Nanobody substitutions at an interface with CheY

The target was the chemotaxis protein CheY, or a CheY-like receiver domain, from Pseudomonadota.

Target sequence: MASPAKALNGLRILVVEDNFLAAEVIRVVLEDNGYTVVGPVGRVDDGVRLAEAEALDGAVLDVNLNGDRCFPIAETLRGRGVPFMFLTGYDSSSIPAELRDTQRLGKPILEQQLIDAIGDLLAG

Starting nanobody, numbered sequentially along the chain: QVQLQESGGGLVMTGGSLRLSCAVSGRTTKFLISAWFRQAPGKEREFVSGMILNGRRTYSADSVKDRFTISRDKTKNTVYLQMNSLKPEDTAVYYCAATTAIYSNTIDDPELYDYWGQGTQVTVSS

Here is the predicted structure of the unmutated complex.
């Protein structure tokens, strides 16, 4: 049974970001580059729910979600073998040791940096 | 060097319409967000309207929401602000602004924008 999805490459990317503008820009950038966006959502519990329930090829996770950390979402994705990357405004010292190797981009993020990072994430 | 230049300002009667243009020149430029701000005499610069990329998502201040429309002509590399049902309180210098990066700011925060035009005057008379 074939999916009728019409996105250019059809790969499904979870986006978790609590800043409304950042979330919308990320969505538009990914959609313009042929990805299907799951979310965006801004809360850890919504992110975990989607990370558990959805078919995903990758994820973009803002580390700081209105004072909460995205790490429960990351752990769910890791348990499912879904690659993910962090968006951060801080260095890696706040990231748990088991997640320290996770690909990351520091804000502010140029459009091409996001596209390249997602491409690298999905190729590995 | 990227440069933004507004045009289309002028004097208009209450209830009238005006379309502002923001021409973008310089090297290859792909803005993630384009916006219009305005500044009336003695007041702080305030957000009017903004859009993500080629206008897939647009945002407007409540005071202009049903009257002003931001858009873009990709072939001319120009951003527009269509202003309808103009009121005297719309009198201001209007600035176009843009950014190429994703920040944690809100769309109405002037510090989000790296590029600014020099402004065009809009005067709405009774």
């Amino acid at each position: 049974m074939a999916s009728p999805a019409k996105a250019l490459n059809g790969l499904r990317i979870l986006v978790v970001e609590d800043n409304f503008l950042a979330a919308e820009v990320i969505r538009v950038v990914l959609e313009d580059n042929g990805y299907t966006v799951v979310g965006p959502v801004g809360r850890v519990d919504d992110g975990v729910r989607l990370a558990e329930a959805e078919a995903l090829d990758g994820a973009v996770l803002d580390v700081n979600l209105n004072g909460d950390r995205c790490f429960p979402i990351a752990e769910t994705l890791r348990g499912r073998g879904v690659p993910f990357m962090f968006l951060t405004g801080y260095d890696s010292s706040s990231i748990p040791a088991e997640l320290r190797d996770t690909q990351r981009l520091g804000k502010p993020i140029l459009e091409q940096q996001l596209i390249d990072a997602i491409g690298d994430l999905l190729a590995g | 060097q990227v440069q933004l230049q507004e045009s289309g300002g002028g004097l208009v009667m209450t209830g009238g319409s005006l379309r502002l243009s923001c021409a973008v020149s310089g090297r290859t430029t792909k803005f993630l967000i384009s916006a219009w701000f305005r500044q009336a005499p003695g007041k702080e610069r305030e957000f009017v309207s903004g859009m993500i990329l080629n206008g897939r998502r647009t945002y407007s201040a409540d005071s202009v929401k049903d009257r002003f429309t931001i858009s873009r002509d990709k072939t001319k590399n120009t951003v527009y602000l269509q202003m309808n049902s103009l009121k005297p309180e719309d009198t201001a210098v209007y600035y176009c602004a843009a950014t190429t990066a994703i920040y944690s700011n809100t769309i109405d925060d002037p510090e989000l924008y790296d590029y600014w035009g020099q402004g065009t005057q809009v005067t709405v008379s009774s």

All structures and binding changes here came from computer prediction, and none was measured.

1. Against the target, Y103D/S104L made for a much worse predicted binder than the starting sequence. In the parent's CDR3, Y103 rested on target P108, while S104 hydrogen-bonded to target K107 and made a backbone hydrogen bond with N19. The mutant could not be placed reliably on the target. Leucine cannot hydrogen-bond through its side chain and aspartate offers little surface to a proline ring, so either substitution could have been responsible.

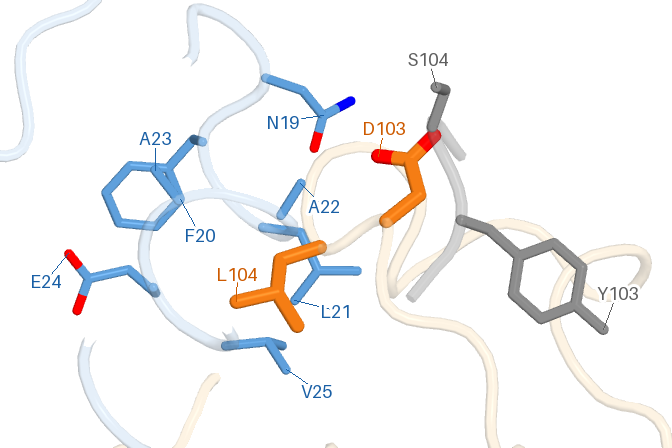
Y103D/S104L laid onto the parent's pose near target residues N19 to V25, with old side chains in gray, new ones in orange and the target in blue. In every panel, a dashed line is a polar contact in that particular model; the text goes by what most predictions agree on, which may be fewer bonds.

2. I33Y/Y103S seemed to leave predicted affinity far lower. I33 in CDR1 had packed against L21 and V25 on a target helix, and Y103 against target P108. No dependable pose emerged for the mutant. Tyrosine may have been too bulky for the helix contact, or serine too small to cover the proline.

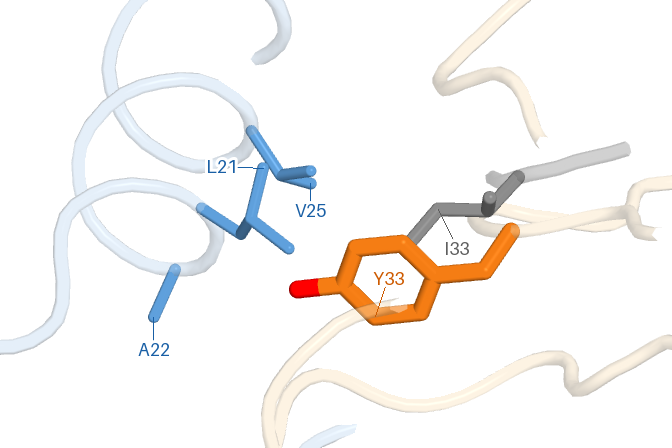
I33Y beside target L21, A22 and V25.

3. A101P in CDR3 strongly disfavored predicted binding, and the mutant's position on the target was left uncertain. A101 had touched target P108 and L110, and its neighbor I102 formed a backbone-to-backbone hydrogen bond with target I109. Proline restricts the backbone and lacks an amide hydrogen, so it may have distorted this closely paired stretch.

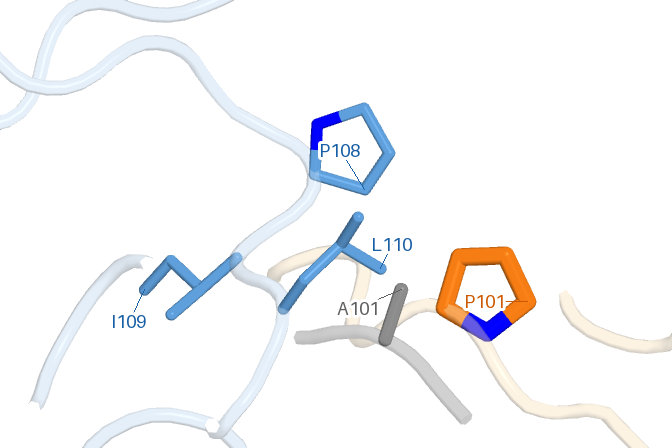
A101P beside target P108, I109 and L110.

4. When I52K was modeled, it appeared to impair binding severely. I52 in CDR2 had lain against target L21, E24, V25 and V28, a mostly nonpolar helix face. Although E24 offered lysine a possible partner, no convincing complex was predicted. Burying a charge among the leucine and valines probably cost too much.

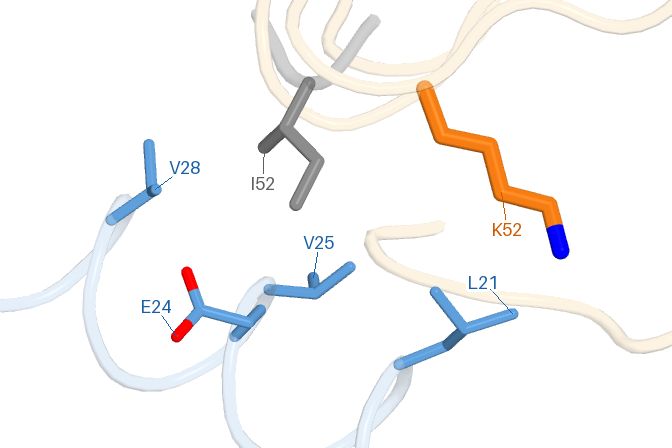
I52K with target L21, E24, V25 and V28.

5. The T100S mutant was predicted to bind about as strongly as the parent sequence, which was retained. T100 in CDR3 only grazed target L110 and E111, and serine made similarly faint contact with these and I109. The threonine methyl group apparently contributed little.

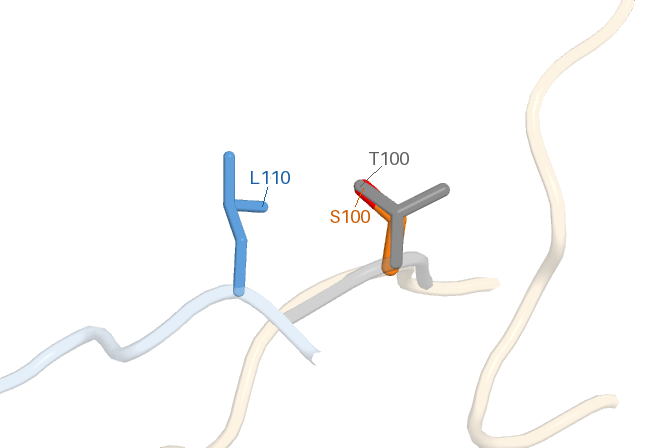
T100S next to target L110.

6. Swapped into the parent sequence, L32M impaired predicted binding. L32 in the binder's CDR1 packed against target V25 and E111, whereas methionine kept E111 but exchanged V25 for L110. The branched leucine may have fitted the helix better than the longer, flexible side chain.

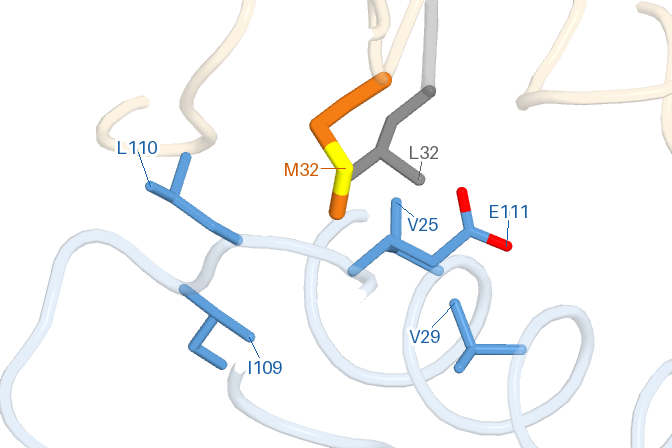
L32M with target V25, V29, I109, L110 and E111.

7. Y103V made for an essentially unchanged predicted binder and was not adopted. Valine packed on target P108 as tyrosine had, and binder I102 picked up a contact with target I26. Position 103 therefore seemed to need neither an aromatic ring nor a hydroxyl group.

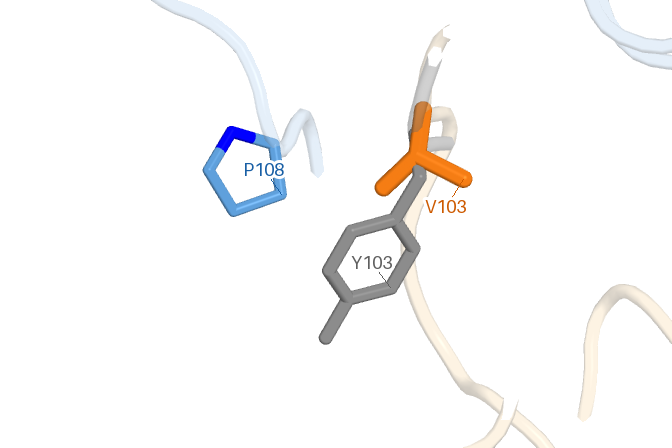
Y103V against target P108.

8. L53K appeared to leave predicted affinity much higher, and this mutant became the parent sequence. L53 in CDR2 had packed on target V28. Lysine preserved that contact and added salt bridges to target D32 and E111, although binder K30 stopped packing on E111. Its hydrocarbon stem could stand in for leucine while its charged tip reached the acids, which likely explains the gain. Unlike neighboring position 52, this site seemed to lie at the edge of the nonpolar patch, where a charge could be satisfied.

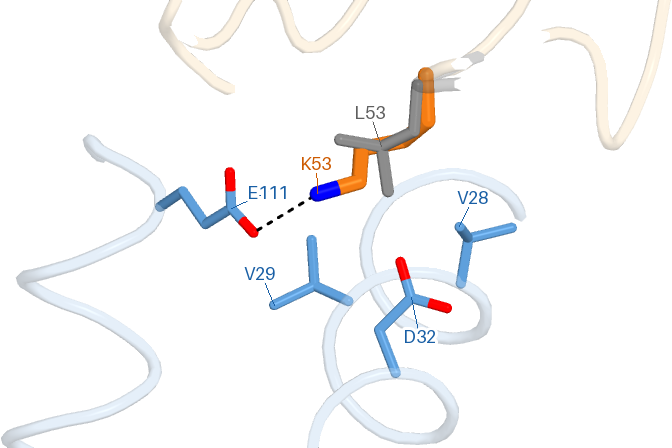
L53K with target V28, V29, D32 and E111.

9. I52K/R57V in CDR2 heavily disfavored predicted binding and gave no trustworthy pose. The pair removed the isoleucine from the target helix along with the salt bridge between R57 and target E24. Valine would also have ended the like-charge approach of R57 to target R27, but any such relief did not rescue the mutant. I52K had been very damaging alone, so little could be inferred about R57V.

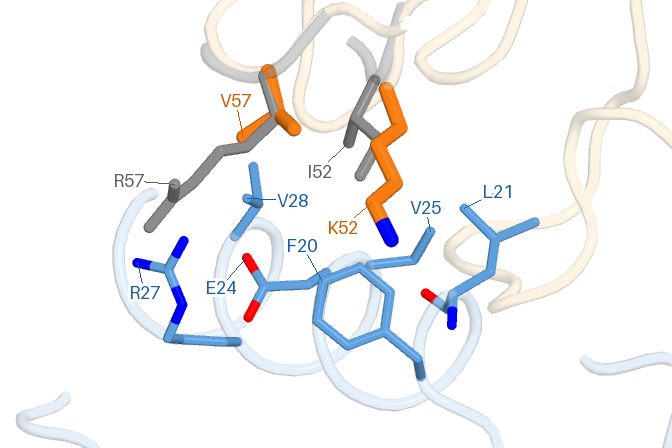
I52K/R57V laid onto the parent's pose near target F20, L21, E24, V25, R27 and V28.

10. Modeling T100A/S104D suggested enhanced binding, and both substitutions were carried forward. Alanine, like threonine, merely brushed target I109, L110 and E111. D104 kept the backbone hydrogen bond with target N19 and replaced serine's hydrogen bond to K107 with a salt bridge and packing. It also came near the target's acidic E17 and D62, a possible source of repulsion. The new charge pair was a plausible reason for the improvement, but neither substitution was tested alone.

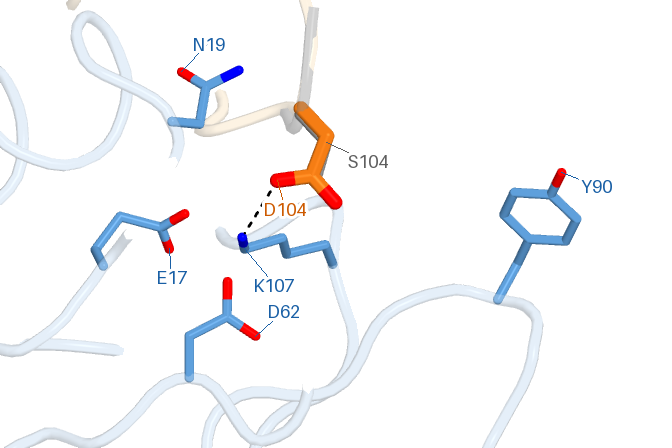
S104D among target E17, N19, D62, Y90 and K107.

11. The L32Y/A101I mutant was predicted to bind far less strongly than the parent sequence. Y32 kept the contacts with target V25 and E111, reached V28 and V29, and hydrogen-bonded to E111. I101 touched target L110 as well as P108. Elsewhere, binder R57 gained packing on target F20 and I102 on I26, but I52 and K53 both came away from V28, and K53 lost its salt bridge to E111. One or both larger side chains may have displaced CDR2, trading valuable contacts for less useful ones.

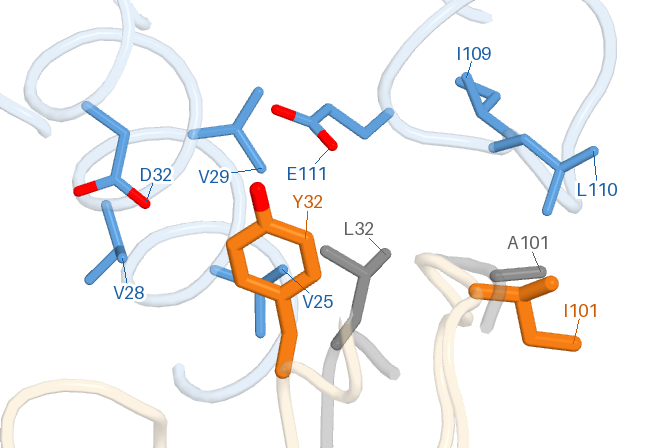
L32Y/A101I with target V25, V28, V29, D32, I109, L110 and E111.

12. Introduced into the parent sequence, T29V did not appreciably alter predicted binding and was set aside. Neither threonine nor the similarly shaped valine made lasting contact with the target from this CDR1 position.

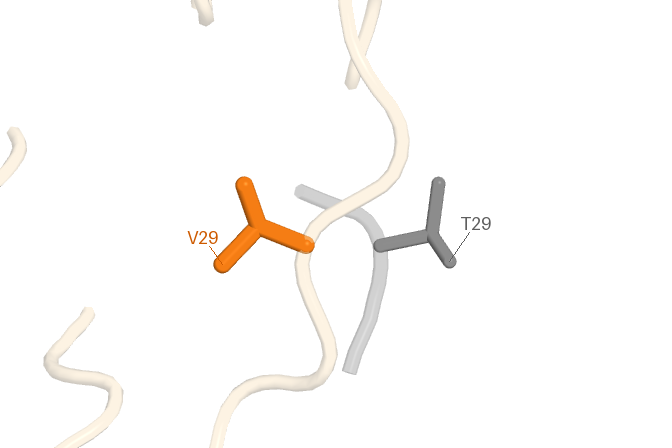
T29V, with no target residue close enough to be drawn.

13. I33A/A100V made for a far worse predicted binder. Alanine at 33 lost the isoleucine's packing on target L21 and V25, while valine at 100 went beyond alanine's faint contacts to pack on target L110. A gap over the helix was the likelier cause, though crowding by V100 could not be excluded.

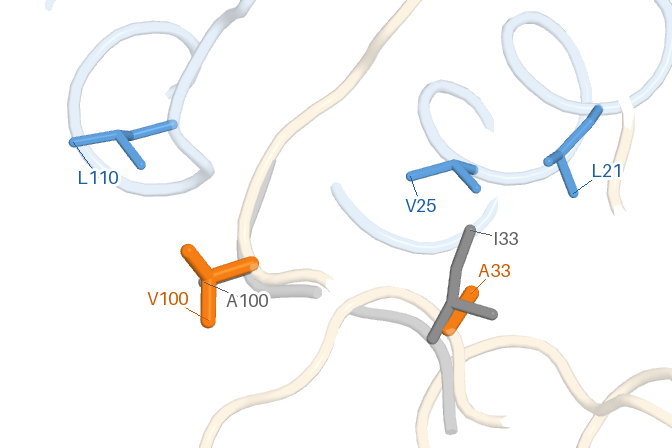
I33A/A100V with target L21, V25 and L110.

14. F31L seemed to leave predicted affinity where it was, and the parent sequence was kept. Neither side chain at this CDR1 position engaged the target consistently. Binder R56 came near the like-charged target R27, without evident cost.

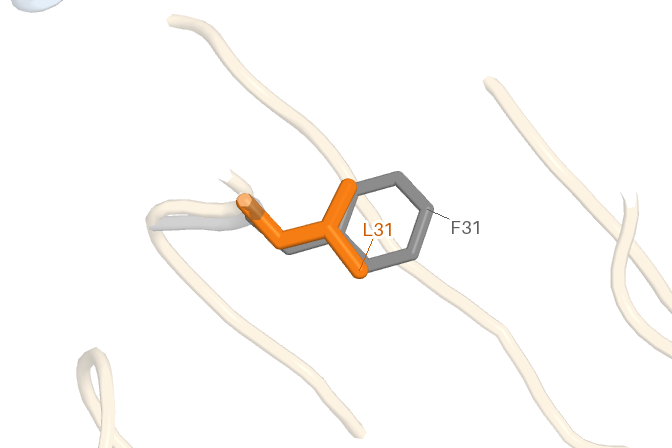
F31L, with no target residue near enough to appear.

15. I102V/L112I in CDR3 disfavored predicted binding. V102 retained the backbone hydrogen bond with target I109 and the packing on A22 and V25, but no longer packed against I109. Binder L112 had rested on target L21, which isoleucine scarcely reached. Both conservative substitutions thus thinned the nonpolar contact, and either may have caused the decline.

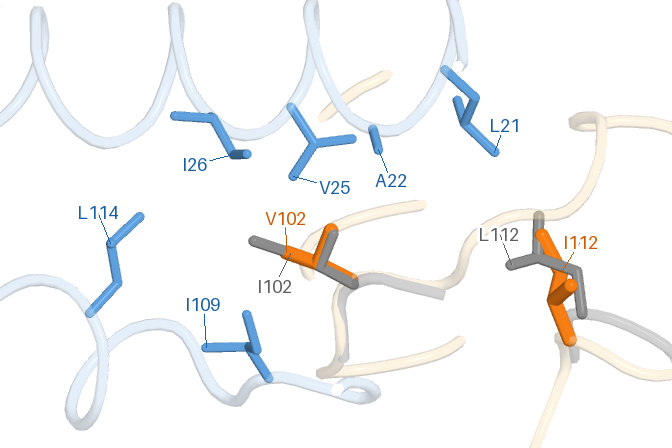
I102V/L112I with target L21, A22, V25, I26, I109 and L114.

16. In the model, Y103R/P110L appeared to enhance binding, and the mutant became the parent sequence. R103 packed on target P108 as tyrosine had, presumably through its hydrocarbon stem. Binder position 110, also in CDR3, had no stable target contact as either proline or leucine, and D104 lost its backbone hydrogen bond with target N19. These contacts did not explain the gain, which could not be assigned to either substitution.

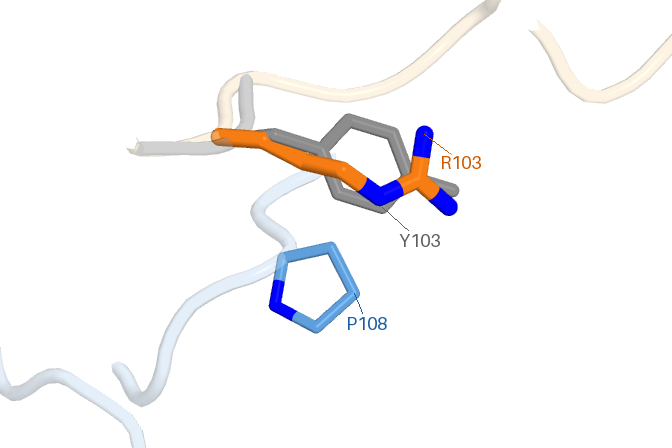
Y103R against target P108.

The best design overall carried L53K/T100A/Y103R/S104D/P110L. It had a confidently modeled interface and was predicted to bind far better than the starting nanobody.

Final sequence: QVQLQESGGGLVMTGGSLRLSCAVSGRTTKFLISAWFRQAPGKEREFVSGMIKNGRRTYSADSVKDRFTISRDKTKNTVYLQMNSLKPEDTAVYYCAATAAIRDNTIDDLELYDYWGQGTQVTVSS

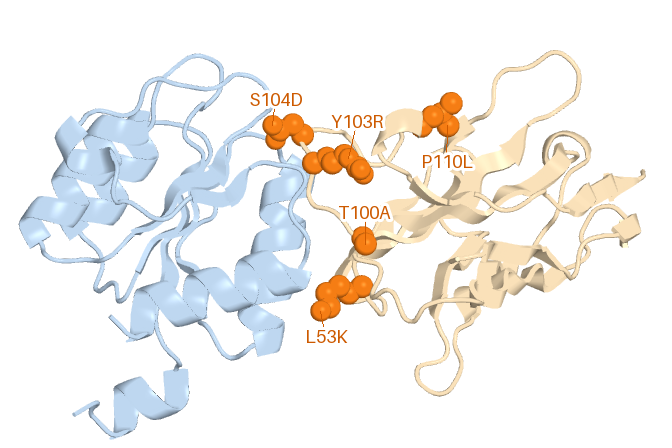
The final complex, with the target in pale blue, the binder in pale orange and the side chains that differ from the start as orange spheres.

The predictions favored a binder that covered the target's L21, V25 and V28 helix face with medium-sized, branched nonpolar side chains. Binder L32, I33 and I52 did this, with I107 also on target L21 and Y59 on F20. Binder I102 linked the helices to the adjacent target loop, packing on A22, V25, I26 and I109 and pairing its backbone with I109. Leucine at 112 was worth preserving with it.

Around that core, the predictions favored complementary charges. The clearest case was binder K53, which reached target D32 and E111. Binder R56 paired with target E31 and D32, R57 with E24, and D104 with K107, while N105 supplied a backbone hydrogen bond to N19. Position 103 accepted tyrosine, valine or arginine against target P108, and positions 29 and 31 tolerated the substitutions tried.

The predictions argued against lysine at binder position 52, methionine at 32 and proline at 101. On the less certain evidence of double mutants, they also discouraged extra bulk at 32 or 101, a much larger or smaller residue at 33, and shortening I102. Additional contacts did not help when the existing packing and salt bridges were lost along the way.